Designing a nanobody against a carrier domain-containing protein

The target is a carrier domain-containing protein from Myxococcota: MSSELETQVTTLVAETIHESTGLEVDLTPETALIDEGYLDSLTVLQLFAKLQESFEIELDMDDLTEESFGSTKGIAALVAERRG

The starting nanobody, numbered sequentially rather than by an antibody scheme: QVKLEESGGGLVQAGRSLRLSCAASEHLDHIFLMGWFRQAPGKERESVAVITTQYDITSYADSVKGRFTISRDNAKKTLYLQMNSLKPEDTAVYYCAALDIGPKLSTSWGQGTQVTVSS

Every structure and outcome here comes from computed predictions, with no affinity measured.

The first design changes the binder from V to K at position 50, I to M at 57 and K to R at 104. V50 rests against target L45 and F48, I57 against L42, and K104 against E66. With these changes, predicted binding suffers badly. The model finds no reliable placement, perhaps because lysine brings charge to a hydrophobic patch. The starting design remains the reference, the best so far.

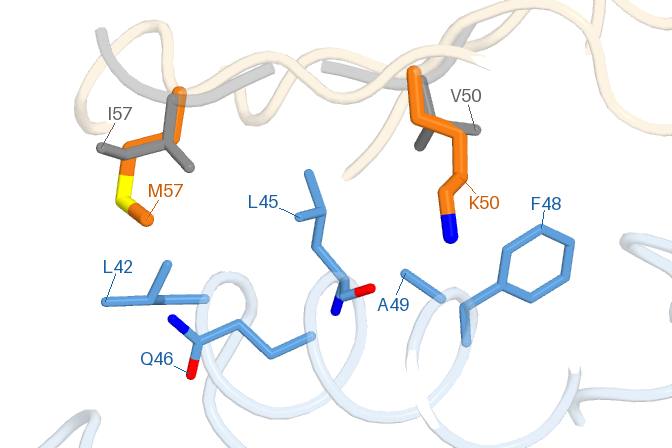
V50K and I57M are laid onto the earlier pose by target L42, L45 and F48, with old side chains gray, new ones orange and target residues blue. Dashes in these pictures mark polar contacts in a single prediction; the description keeps to bonds found in a majority of the models.

The second design takes V to I at 50, T to I at 52 and I to K at 57, where T52 lies against target S41 and L45. The set is predicted to be very unfavorable for binding. No convincing complex forms; crowding at 52 or charge beside target L42 could be responsible.

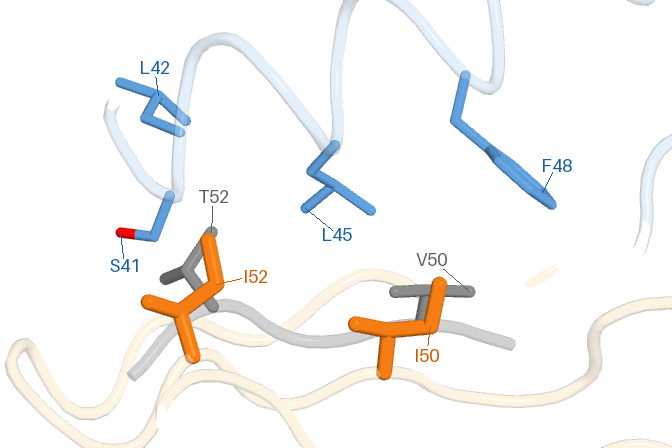
T52I and V50I are shown with target S41, L42, L45 and F48.

Next come F to I at 32, I to T at 51 and L to M at 99. F32 covers target D40, S41 and V44, I51 grazes L45, and L99 meets M61 and L64. If you make these changes, predicted binding drops sharply. The pose becomes uncertain, possibly for want of the broad ring at 32.

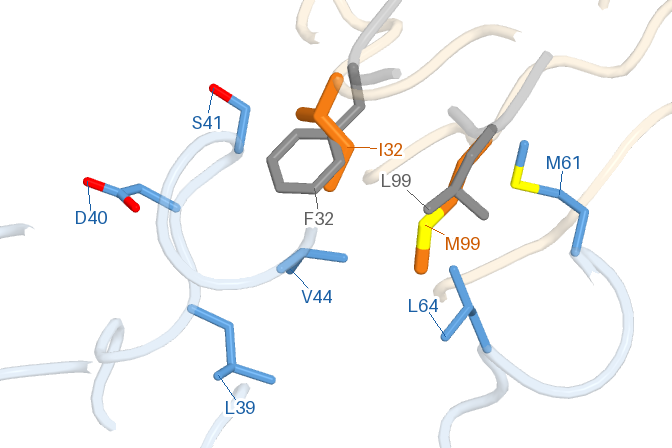
F32I and L99M are shown with target D40, S41, V44, M61 and L64.

The fourth design has T to A at 52, I to V at 57 and I to L at 101. T52 contacts target S41 and L45, I57 contacts L42, and I101 brushes L39. The predicted effect is stronger binding. A52 keeps the same partners, V57 reaches both L42 and L45, and L101 has no lasting contact. Smaller side chains may let the binder's CDR2 loop settle closer. All three changes enter the reference.

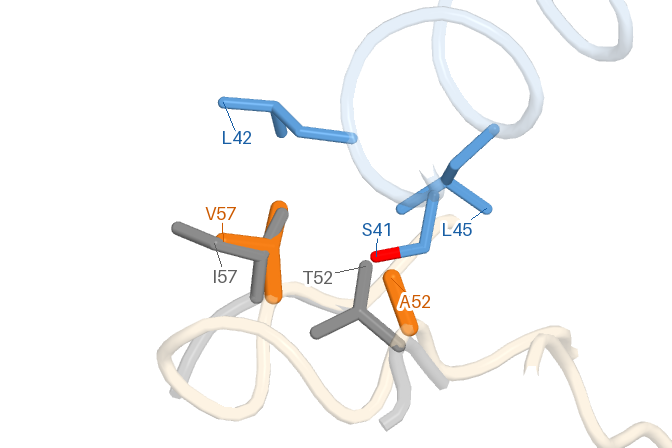
T52A and I57V are shown with target S41, L42 and L45.

Now take F to Y at 32, T to L at 58 and L to Q at 105. F32 sits by target D40, S41 and V44, T58 skims L45, and L105 touches I34, T65 and E66, with a backbone hydrogen bond to E66. Here predicted binding suffers greatly. No dependable pose emerges, perhaps because two hydrophobic contact residues become more polar.

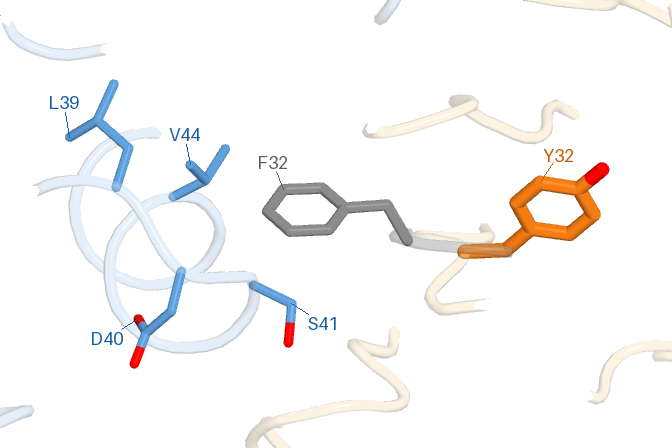
F32Y is laid onto the earlier pose beside target L39, D40, S41 and V44.

The sixth design makes F to A at 32, A to I at 52 and K to R at 104. F32 and A52 both contact target S41, while K104 only grazes E66. The combination is computed to be strongly unfavorable for binding. The binder has no settled position, plausibly from losing the ring at 32 or adding bulk at 52.

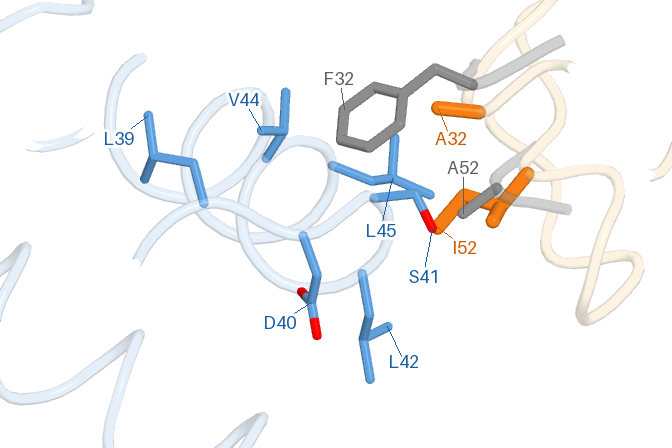
A52I and F32A are shown with target D40, S41, V44 and L45.

Consider L to S at 33, K to D at 104 and T to F at 107. L33 lies against target S41, V44 and L45, K104 is near E66, and T107 touches M61 and hydrogen-bonds to its backbone. If you make these changes, expected binding falls steeply. No trustworthy complex results. Serine offers less hydrophobic surface, aspartate may repel target E66, and phenylalanine cannot make threonine's hydrogen bond.

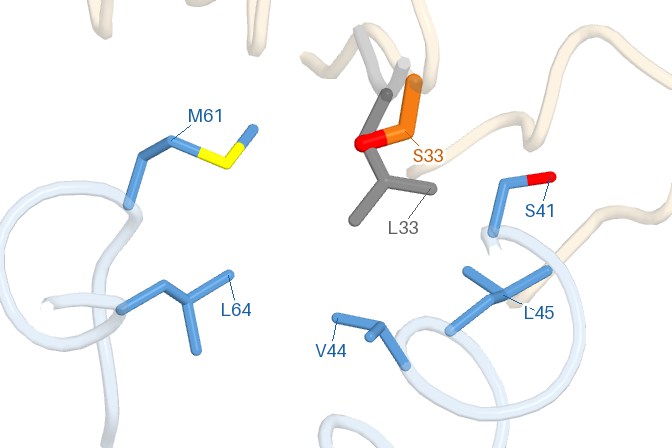
L33S is laid onto the earlier pose near target S41, V44 and L45.

The eighth design changes A to R at 98 and T to L at 107. A98 just reaches target M61, the hydrogen-bond partner of T107. The expected effect is weaker binding. R98 remains marginal, while L107 shifts to target D62 and loses the bond. Binder R45 also loses its salt bridge to target D60. These losses seem to outweigh new contacts from binder F32 and Q54.

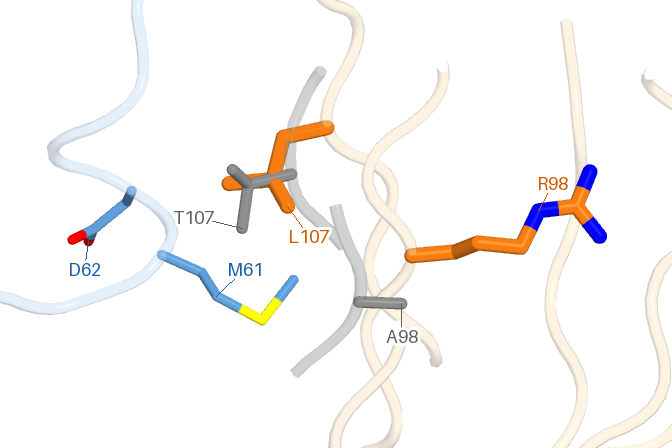
T107L and A98R are shown with target M61 and D62.

The ninth design takes A to S at 52 and K to R at 104. A52 touches target S41 and L45, and K104 hardly meets E66. On this pair, predicted binding improves. S52 hydrogen-bonds to target S41, R104 forms a salt bridge with E66, and binder Y55 gains a hydrogen bond to target D40. These polar links probably repay the contacts with target L45 that are lost. Both changes join the reference.

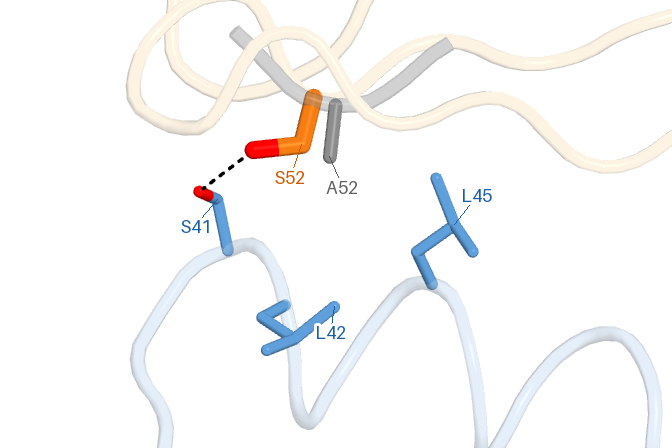
A52S is shown with target S41, L42 and L45.

Next are S to K at 52, A to I at 97 and L to W at 101. S52 bonds to target S41, A97 rests on M61, and L101 brushes L39. These changes are predicted to be highly unfavorable for binding. The model cannot place the binder with confidence. Every replacement is larger, so crowding is a reasonable guess.

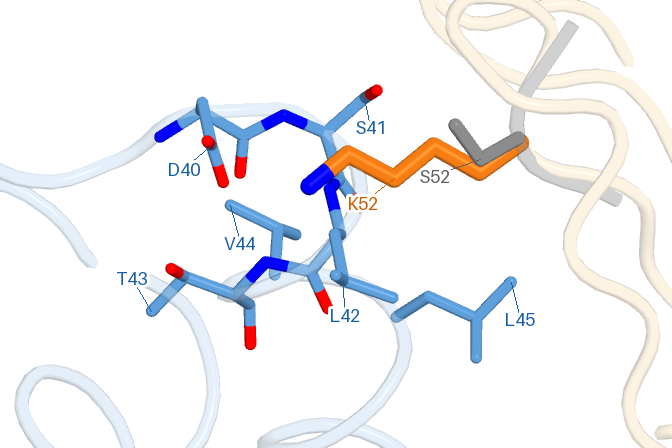
S52K is laid onto the earlier pose among target D40, S41, L42 and L45.

The eleventh design has L to Q at 33, L to Y at 99 and R to L at 104. L33 contacts target S41, V44 and L45, L99 contacts M61 and L64, and R104 pairs with E66. If you make these changes, modelled binding goes far down. The pose is unresolved; polarity at 33, bulk at 99 and lost charge at 104 are all candidates.

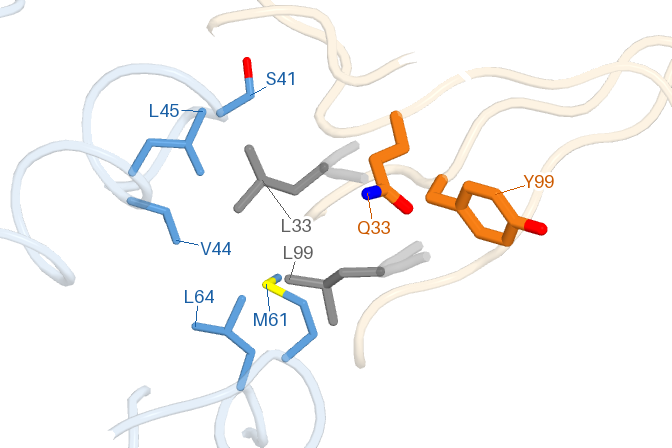
L33Q and L99Y are shown with target S41, V44, L45, M61 and L64.

Now S to T at 52 and V to I at 57 restore two starting residues. S52 bonds to target S41, and V57 touches L42. The computed effect is much weaker binding. Both new residues reach target L45, but the hydrogen bonds from binder positions 52 and 55 disappear. A little extra bulk may be enough to displace the loop.

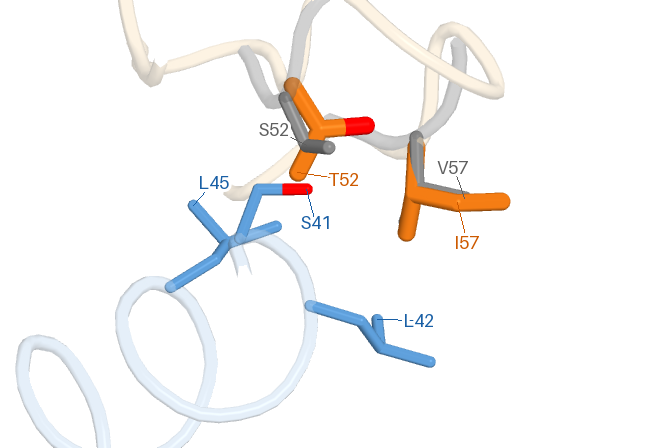
S52T and V57I are shown with target S41, L42 and L45.

The thirteenth design makes L to V at 33 and L to N at 99. L33 spans target S41, V44 and L45, and L99 lies against M61 and L64. As for this pair, predicted binding suffers severely. N99 keeps its partners and adds a hydrogen bond to the backbone of target L64. V33, however, trades target V44 and L45 for M61, and binder S47 and V50 leave target F48. The shorter residue at 33 may unsettle this hydrophobic patch.

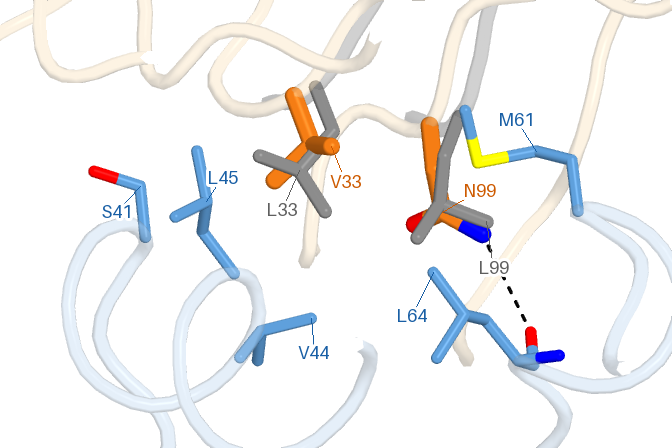
L33V and L99N are shown with target S41, V44, L45, M61 and L64.

Then come M to G at 34, V to I at 50 and R to K at 104. M34 grazes target M61, V50 touches F48, and R104 pairs with E66. The set is predicted to be about neutral for binding. G34 stays peripheral, I50 adds target L45, and K104 touches E66 without the salt bridge. Gain and loss may cancel, and the reference stands.

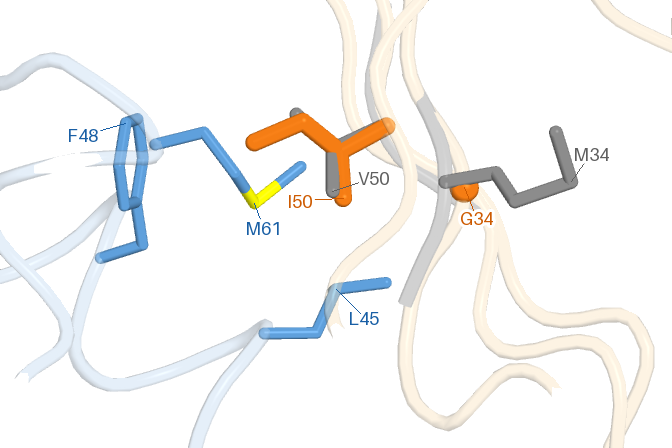
V50I and M34G are shown with target L45, F48 and M61.

The fifteenth design changes I to V at 51, L to N at 99 and P to G at 103. I51 skims target L45, L99 contacts M61 and L64, and P103 skims E66. If you make these changes, predicted binding goes up. V51 and G103 make little or no contact, while N99 again bonds to the backbone of target L64. Binder V50 and V57 regain target L45, though binder L33 loses it. The new bond or a more flexible CDR3 loop may help, and the result casts suspicion on V33 in the earlier pairing with N99. All three changes are carried forward.

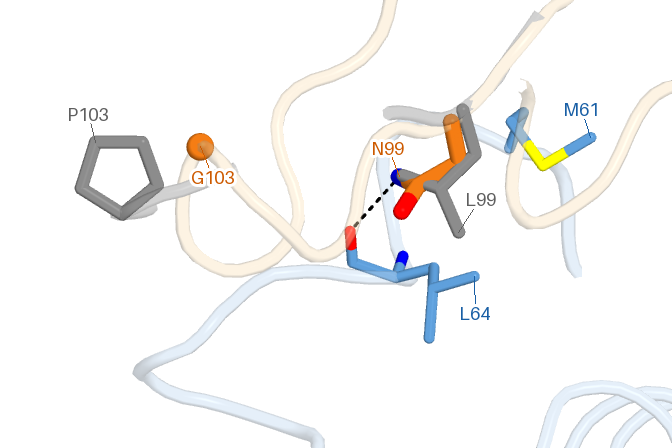
L99N and P103G are shown with target M61 and L64.

Next take V to P at 50, V to I at 51 and L to T at 105. V50 meets target L45 and F48, V51 grazes L45, and L105 now nestles against I34, T65 and F69. The predicted effect is weaker binding. P50 loses target F48, I51 stays marginal, and T105 makes no steady contact. Binder L101 moves onto target T65 and F69, apparently without making up for the lost hydrophobic contact.

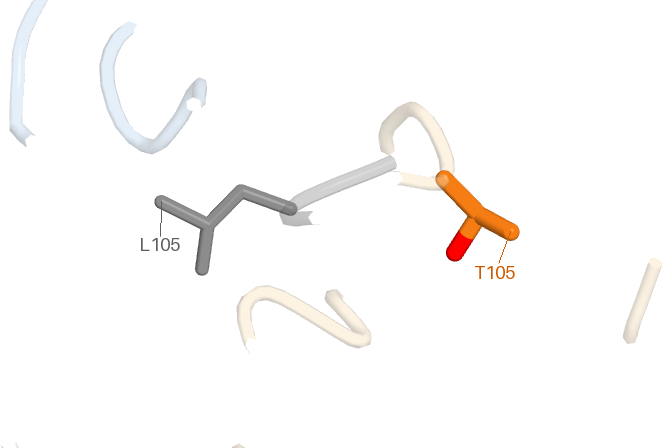
L105T is shown with the old binder laid onto the new pose and no target residue close enough to draw.

The seventeenth design has L to G at 33, S to T at 52 and R to H at 104. L33 touches target S41 and V44, S52 bonds to S41, and R104 now forms salt bridges with D35 and E66. With these changes, expected binding suffers heavily. No credible pose remains. Glycine may leave a gap, threonine may crowd the loop, and histidine is shorter than arginine and mostly uncharged.

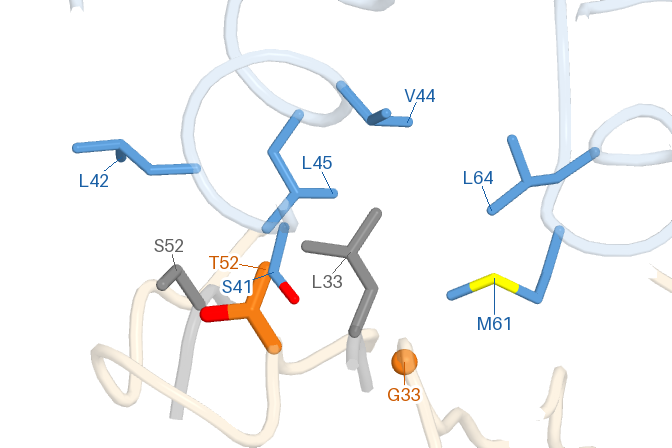
S52T and L33G are shown with target S41, L42, V44 and L45.

Consider M to E at 34 and Y to F at 55. M34 only brushes target M61, while Y55 rests on D40 and L42 and hydrogen-bonds to D40. The pair is predicted to be very unfavorable for binding. E34 remains at the margin and F55 keeps only target L42, while binder F32 loses target L39 and D40. The missing hydroxyl may matter, as may the new negative charge.

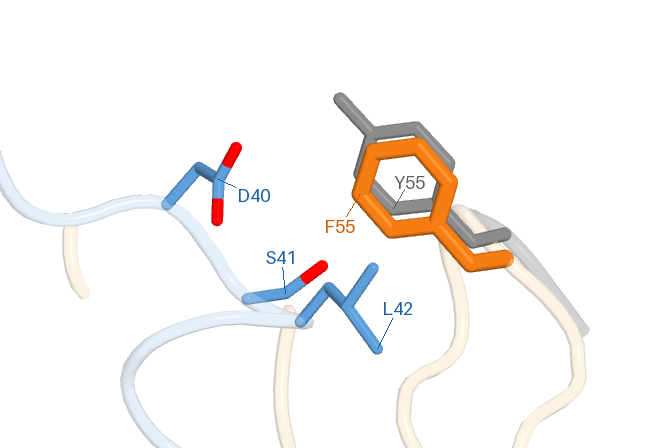
Y55F is shown with target D40, S41 and L42.

The nineteenth design makes Y to F at 55, A to Y at 98 and L to F at 105. Y55 bonds to target D40, A98 has no regular partner, and L105 contacts I34, T65 and F69. If you make these changes, predicted binding falls a long way. F105 adds target L64 and Y98 grazes M61, but F55 cannot bond to D40, and binder V50 loses target F48. A second large drop with F55 points to the hydroxyl, although neither design isolates it.

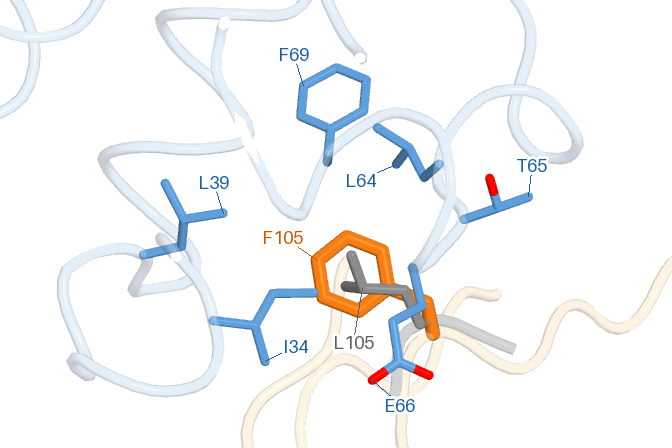
L105F is shown with target I34, L64, T65 and F69.

The best design overall is the fifteenth, predicted to bind far better than the start. It carries I to V at 51, T to S at 52, I to V at 57, L to N at 99, I to L at 101, P to G at 103 and K to R at 104.

Its sequence: QVKLEESGGGLVQAGRSLRLSCAASEHLDHIFLMGWFRQAPGKERESVAVVSTQYDVTSYADSVKGRFTISRDNAKKTLYLQMNSLKPEDTAVYYCAANDLGGRLSTSWGQGTQVTVSS

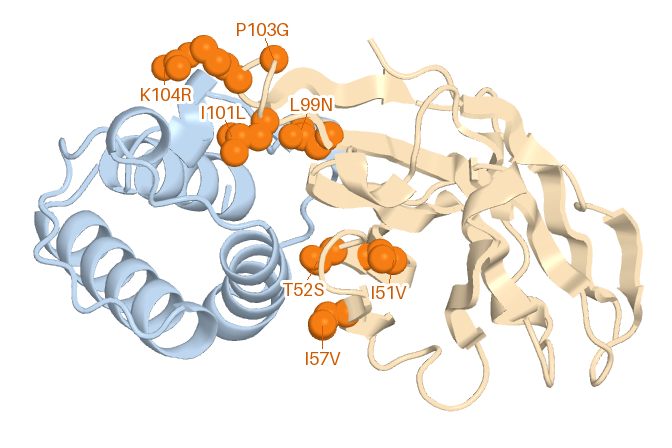
The whole final complex shows the target in pale blue, the binder in pale orange and the side chains that differ from the start as orange spheres.

The predictions favor hydrophobic cover for the target's hydrophobic patches, though changes made in groups leave individual roles uncertain. Binder F32 and L33 cover target V44, valine or isoleucine at 50 meets L45 and F48, V57 meets L42 and L45, and L105 meets I34 and F69. Binder F37, A97 and W109 surround target M61.

Around these patches, the predictions favor well-placed polar groups: a small serine at binder 52 for target S41, tyrosine at 55 for D40, asparagine at 99 and threonine at 107 for the backbones of L64 and M61, and positive charge at 45 and 104 facing D60, D62, D35 and E66. They disfavor anything larger than serine at 52, replacing F32, L33 or L105, charge at 50 or 57, and losing the hydroxyls at 55 and 107.